# Designing a nanobody against an excisionase

The starting design is a 118-residue nanobody that lies along a largely helical surface of Xis, a DNA-binding excisionase from Actinomycetota.

Target: MPGPRFLTLPDVADTLNVSLSQVKALVRSGELPGIKLGGRGVWRVEATELEAYIQRMYARTRESLHQGEEPR

Starting nanobody: EVQLQESGGGLVQAGGSLRLSCAASGSISNYFIPGWYRQAPGKQREVVAVIFSFGKTMYVDSVKGRFTISRDNAKNTVYLQMNSLKPEDTAVYYCNVESILKSGRDEWGKGTLVTVSS

Predicted complex (target, then binder):
Amino acid sequence: MPGPRFLTLPDVADTLNVSLSQVKALVRSGELPGIKLGGRGVWRVEATELEAYIQRMYARTRESLHQGEEPR
Amino acid sequence: EVQLQESGGGLVQAGGSLRLSCAASGSISNYFIPGWYRQAPGKQREVVAVIFSFGKTMYVDSVKGRFTISRDNAKNTVYLQMNSLKPEDTAVYYCNVESILKSGRDEWGKGTLVTVSS
């Protein structure tokens, strides 16, 4: 997937098709690792981390689909 | 925050089709993984299909090729098209939107009954 190595939070929101506030919540919780640039406090997300996050969502969903017959 | 209402259930003969709808009171794009679940009599609730906010879909093996989940963002509605229905598909079908945060709560509909007669 060509593109910038580091994404802004709005770029992430567009990619995931969610609101900016949801992306901020993901980053603040640590579920989506982000970095701050310099002393400005501006967030970025590495593209590989976003892809890894997406793959983790797929894995959790696959597991739920296979485990749907077990007691909860 | 978001209220869900299912519709489209009913009685249908094996081999038939139904389309379930799940109308949301708020934007579904704020909830990352909408999905359809079902609970047959005497069984645990199981996930049937999910659709990610970016369009990817995933299905339980028993319905692949027969069921299609889709969404209409303009109407804040998620659909489940069920084709080639079998008696084993008989269940109460529930719509769910899963929170993207680990500590968040899921939102569930009240369910719609689908009965498939042989």
């Amino acid at each position: 997937m060509p593109g910038p190595r580091f994404l802004t939070l709005p770029d992430v929101a567009d990619t995931l098709n969610v609101s900016l506030s949801q992306v901020k919540a993901l980053v603040r919780s640590g579920e989506l690792p982000g970095i701050k640039l310099g002393g400005r406090g501006v967030w970025r997300v590495e593209a590989t981390e976003l892809e890894a996050y997406i793959q983790r969502m797929y894995a959790r969903t696959r597991e739920s689909l296979h485990q749907g017959e077990e007691p909860r | 925050e978001v209220q869900l209402q299912e519709s489209g259930g009913g009685l249908v003969q094996a081999g038939g089709s139904l389309r379930l709808s799940c109308a949301a009171s708020g934007s579904i794009s704020n909830y990352f993984i909408p999905g359809w679940y079902r609970q047959a009599p005497g069984k645990q609730r199981e996930v049937v299909a999910v659709i990610f906010s970016f369009g990817k879909t995933m299905y339980v093996d028993s319905v692949k090729g027969r069921f299609t989940i889709s969404r209409d963002n303009a109407k804040n509605t998620v659909y489940l098209q069920m084709n080639s229905l079998k008696p084993e598909d008989t269940a109460v079908y529930y719509c769910n939107v899963e929170s993207i945060l680990k500590s968040g709560r899921d939102e569930w509909g009240k369910g719609t009954l689908v009965t498939v007669s042989s």

Numbering is sequential along each chain, not by an antibody scheme. The binder's CDR1 meets target Leu16, Val18, Gln22 and Met57. CDR2 hydrogen-bonds to target Leu16 and Asn17 and covers the helix from Met57 to Leu65. CDR3 reaches target Leu26 and Glu31, while the framework rests near target Ser64 and Gly68.

All structures and effects on binding described here are computed, not measured.

## 1. p.Ser53Leu

Binder Ser53, in CDR2, hydrogen-bonds to the target's Leu16 backbone and, through its own backbone, to Asn17. Does the leucine variant bind better or worse?

Prediction: Far worse. The complex cannot be modelled reliably. Leucine has no hydroxyl to offer the target's backbone and may be too bulky here.

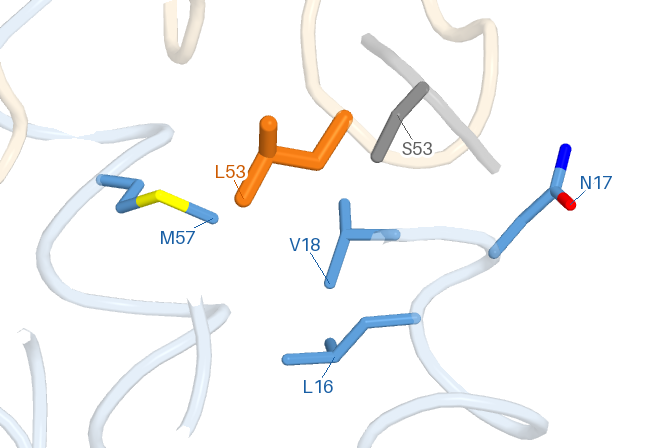
Binder p.Ser53Leu near target Leu16, Asn17, Val18 and Met57, with the old side chain gray, the new one orange and target residues blue. Each close-up shows one of several predicted models, with close polar atoms joined by dashes; a bond that most other predictions lack is treated as absent in the text.

## 2. p.Lys56Trp

Binder Lys56, also in CDR2, lies against target Tyr58. Does tryptophan here hurt binding?

Prediction: Yes, binding suffers badly. No dependable binding arrangement emerges. The large, rigid indole may not fit where a flexible lysine does.

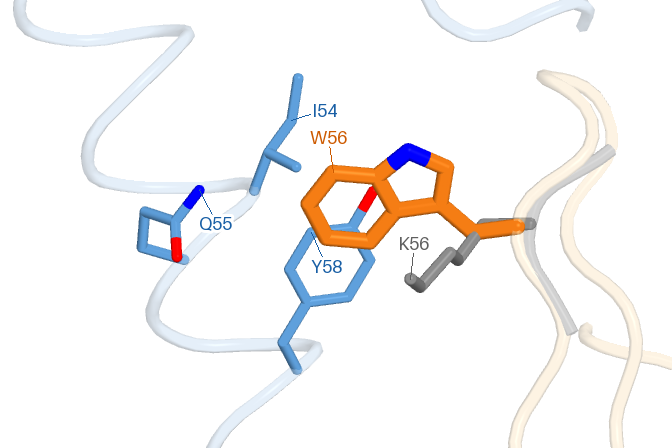
Binder p.Lys56Trp, overlaid on the earlier pose, near target Ile54, Gln55 and Tyr58.

## 3. p.Ile33Thr

Binder Ile33, in CDR1, only grazes target Thr61. Does binding survive a change to threonine?

Prediction: Yes, essentially intact. Threonine makes no lasting target contact, but there was probably little to lose. The starting design remains the best so far.

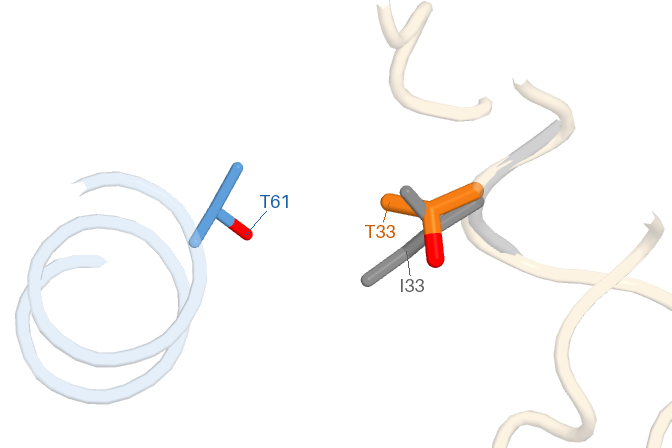
Binder p.Ile33Thr beside target Thr61.

## 4. p.Lys56Pro

Binder Lys56 rests on the target's Tyr58. Is proline an upgrade?

Prediction: Yes, it's an upgrade, and it is carried forward. Pro56 keeps the Tyr58 contact, and binder Phe54 now also reaches target Ile54. Proline's compact ring restricts the backbone and may hold CDR2 in a favorable shape without tryptophan's bulk.

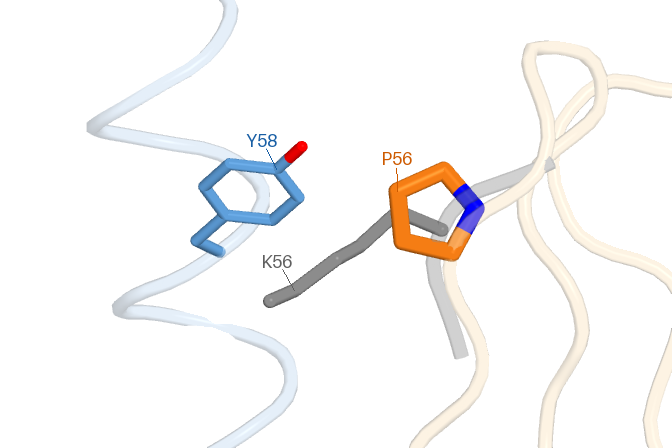
Binder p.Lys56Pro beside target Tyr58.

## 5. p.Lys102Gly

Binder Lys102, in CDR3, touches target Glu31. With glycine swapped in, does the binder hold on any differently?

Prediction: Yes, it holds on better, and Gly102 joins Pro56 in the best design so far. Glycine has no steady contact with the target, and binder Glu98 loses a salt bridge to target Arg60, so the contacts do not explain the gain. Perhaps CDR3 settles more easily without a side chain here.

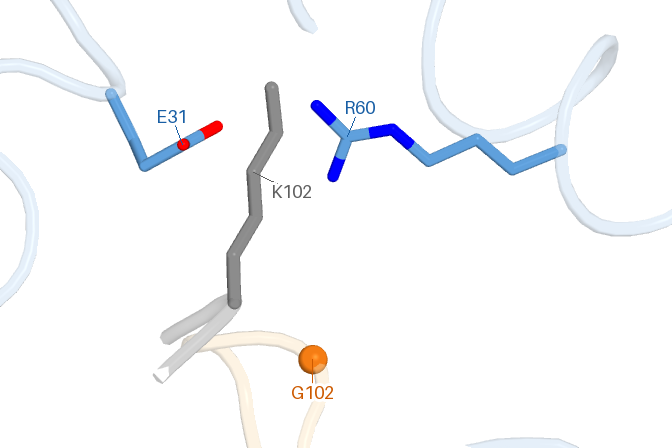
Binder p.Lys102Gly with target Glu31 and Arg60.

## 6. p.Phe54Leu

Binder Phe54, in CDR2, nestles among target Leu16, Ile54 and Tyr58. Does the leucine variant bind more strongly?

Prediction: No, it appears to bind far more weakly. Its placement on the target becomes uncertain. Leucine is still hydrophobic, but probably cannot cover this patch as a broad aromatic ring does.

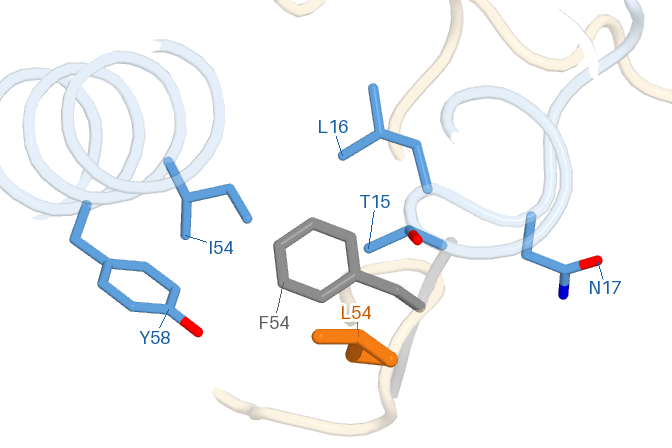
Binder p.Phe54Leu, overlaid on the earlier pose, near target Leu16, Ile54 and Tyr58.

## 7. p.Phe32Leu

Binder Phe32, in CDR1, contacts target Leu16, Tyr53 and Met57. With leucine in its place, how does binding compare with that of the best design so far?

Prediction: It improves, and Leu32 is kept alongside Pro56 and Gly102. Leucine retains those contacts and adds target Val18 and Leu26, suggesting that a branched side chain fits this hydrophobic pocket more snugly. Elsewhere, binder Asp61 gains a backbone hydrogen bond to target Glu69, while binder Asn30 loses one to target Gln22.

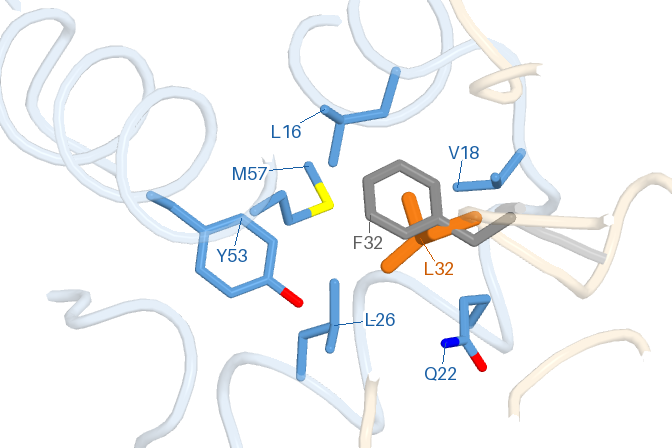
Binder p.Phe32Leu among target Leu16, Val18, Leu26, Tyr53 and Met57.

## 8. p.Gly102Tyr

Binder Gly102 just brushes target Arg60. Does tyrosine here hurt binding?

Prediction: Yes, binding suffers, so glycine stays. Tyr102 reaches target Glu31, but binder Ile100 loses its contacts with target Arg60 and Thr61. Lysine and tyrosine both touch Glu31 and both trail glycine, so a large side chain may draw CDR3 away from a better position.

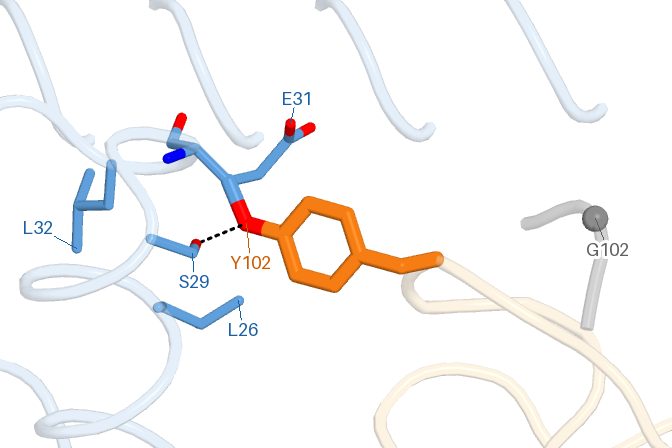
Binder p.Gly102Tyr near target Leu26, Ser29, Glu31 and Leu32, with the old binder overlaid on the new pose.

## 9. p.Tyr59Phe

Binder Tyr59, in CDR2, makes glancing contact with target Leu65. Does binding survive a change to phenylalanine?

Prediction: Yes, intact but no better, so the substitution is not kept. Phenylalanine skims Leu65 just as tyrosine does, and the hydroxyl seems to contribute little.

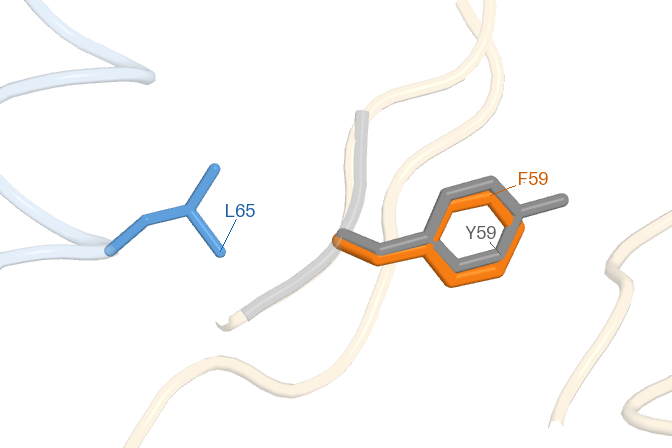
Binder p.Tyr59Phe beside target Leu65.

## 10. p.Ser29Asp

Binder Ser29, in CDR1, shares a backbone-to-backbone hydrogen bond with target Ser19. Is aspartate an upgrade?

Prediction: No, it's a sideways move, and serine stays. Asp29 makes the same bond, which needs no side-chain atoms. That probably explains why the substitution matters so little.

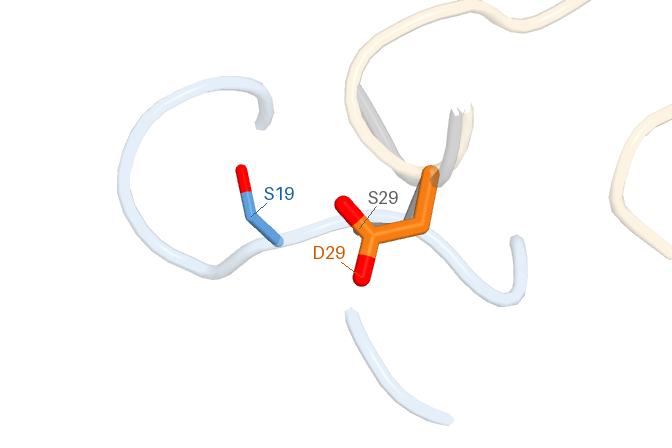
Binder p.Ser29Asp beside target Ser19.

## 11. p.Met58Gln

Binder Met58, in CDR2, stretches across target Tyr58, Thr61, Arg62 and Leu65. With glutamine swapped in, does the binder hold on any differently?

Prediction: Yes, its hold weakens, so methionine stays. Gln58 keeps only the Thr61 contact. Although similar in length, glutamine ends in a polar amide that likely suits this helix face less well than methionine's nonpolar tip.

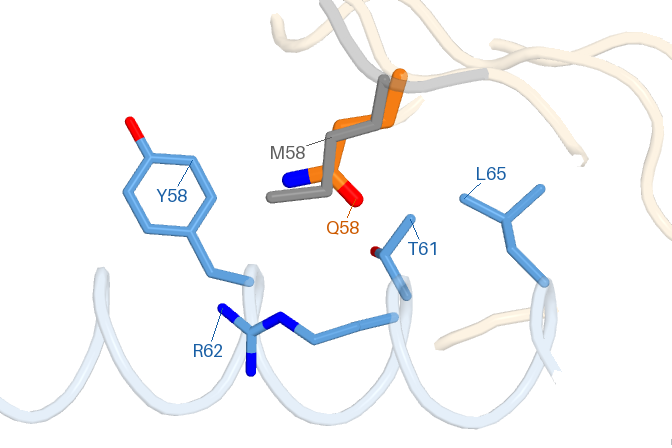
Binder p.Met58Gln with target Tyr58, Thr61, Arg62 and Leu65.

## 12. p.Leu32Lys

Binder Leu32 sits among target Leu16, Val18, Leu26, Tyr53 and Met57. Does the lysine variant bind more strongly?

Prediction: No, it appears to bind more weakly, and it is set aside. Of those contacts, Lys32 keeps only Met57, and its positive charge lies near target Arg60. Binder Ser29 and Asp61 lose their hydrogen bonds to the target, and binder Ile33 leaves target Met57. A charge that avoids the hydrophobic pocket, only to meet a like charge, plausibly unsettles the wider interface.

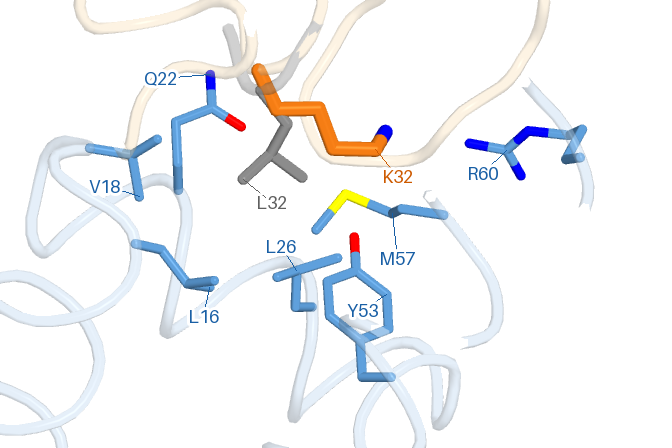
Binder p.Leu32Lys near target Leu16, Val18, Leu26, Tyr53, Met57 and Arg60.

## 13. p.Phe54Leu

With Leu32 now in the binder, its Phe54 contacts target Leu16, Ile54, Met57 and Tyr58. In this setting, does the variant with leucine at 54 bind the target better or worse?

Prediction: Far worse, as in design 6. Leu54 holds target Leu16 and Ile54 but misses Met57 and Tyr58. Binder Pro56 also slips off target Tyr58, and binder Ser29 loses its bond to target Ser19, although binder Ser53 gains contact with target Asn17. Leucine seems too small to span the patch.

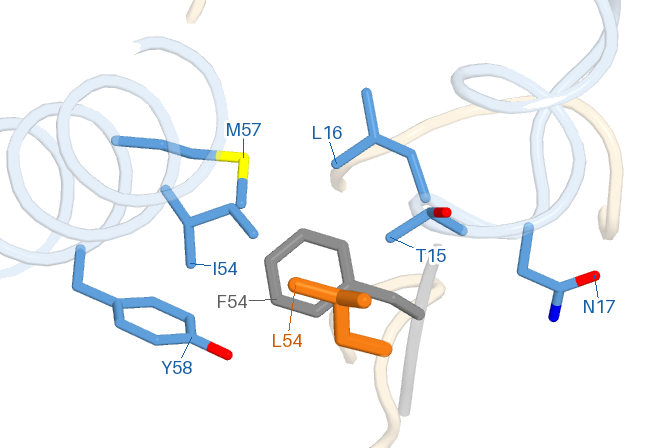
Binder p.Phe54Leu with target Leu16, Ile54, Met57 and Tyr58.

## 14. p.Ser29His

Binder Ser29 meets target Ser19 backbone to backbone. Does histidine here hurt binding?

Prediction: No, it's essentially neutral, and it is not carried forward. His29 keeps the bond and leans against target Asn17, Val18 and Ser19. However, binder Val60 loses contact with target Glu69, and binder Asp61 loses its hydrogen bond there. The gains and losses may cancel.

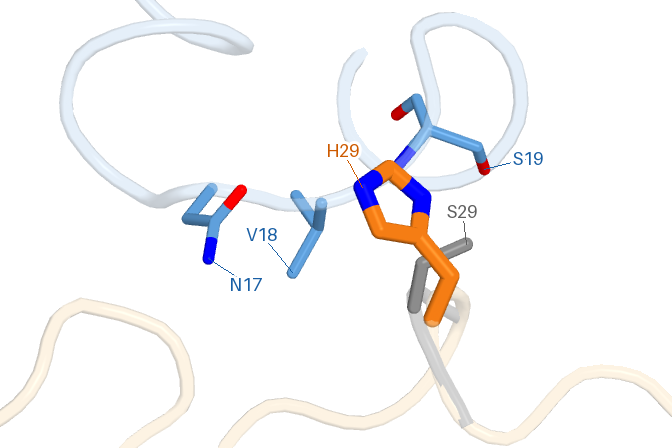
Binder p.Ser29His beside target Asn17, Val18 and Ser19.

## 15. p.Leu32Gln

Binder Leu32 occupies the pocket lined by target Leu16, Val18, Leu26, Tyr53 and Met57. Does binding survive a change to glutamine?

Prediction: No, it weakens sharply. No trustworthy model of the complex results. Glutamine is close to leucine in size and uncharged, which suggests that polarity alone is costly in this pocket.

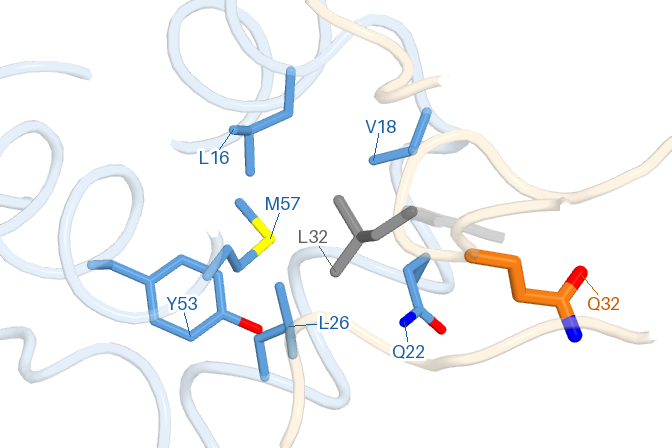
Binder p.Leu32Gln, overlaid on the earlier pose, among target Leu16, Val18, Leu26, Tyr53 and Met57.

## 16. p.Phe54Gln

Binder Phe54 bridges target Leu16 and the helix bearing Ile54, Met57 and Tyr58. Is glutamine an upgrade?

Prediction: No, it's a large downgrade. The binder finds no convincing position on the target. Like leucine, glutamine lacks the ring that seems to be needed here, and it also brings an amide to a hydrophobic surface.

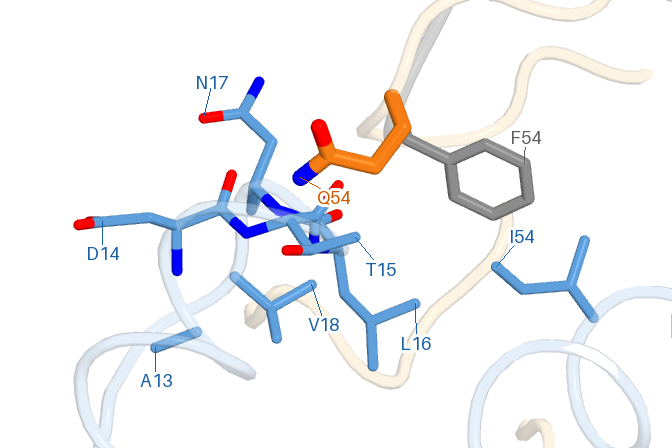
Binder p.Phe54Gln, overlaid on the earlier pose, near target Thr15, Leu16, Asn17, Val18 and Ile54.

## The best design overall

Design 7 is the best, combining p.Lys56Pro, p.Lys102Gly and p.Phe32Leu. It is predicted to bind far better than the starting design, and its interface is modelled with confidence.

Final nanobody: EVQLQESGGGLVQAGGSLRLSCAASGSISNYLIPGWYRQAPGKQREVVAVIFSFGPTMYVDSVKGRFTISRDNAKNTVYLQMNSLKPEDTAVYYCNVESILGSGRDEWGKGTLVTVSS

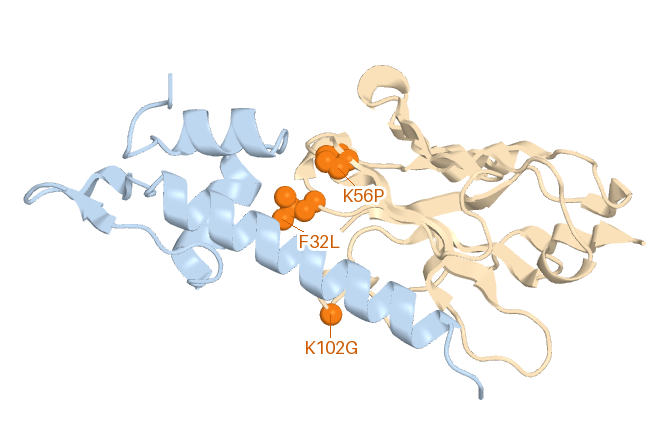
The final complex, with the target pale blue, the binder pale orange and side chains that differ from the start as orange spheres.

## What this target wants from a binder

The predictions favor nonpolar side chains shaped to each part of the surface. At binder position 32, leucine suits the pocket of target Leu16, Val18, Leu26, Tyr53 and Met57 better than phenylalanine does. Binder position 54 favors the reverse, an aromatic ring spanning target Leu16, Ile54, Met57 and Tyr58. Binder Met58 covers the helix from target Tyr58 to Leu65, and the small binder Ser53 supplies hydrogen bonds to target Leu16 and Asn17.

Around this core, the predictions favor compact residues in the binder: proline at 56 and glycine at 102. Binder positions 29, 33 and 59 tolerate the substitutions tried, without benefit.

The predictions argue against polar side chains at binder positions 32, 54 and 58, positive charge at 32 near target Arg60, removing the ring at 54, and added bulk at 53, 56 or 102.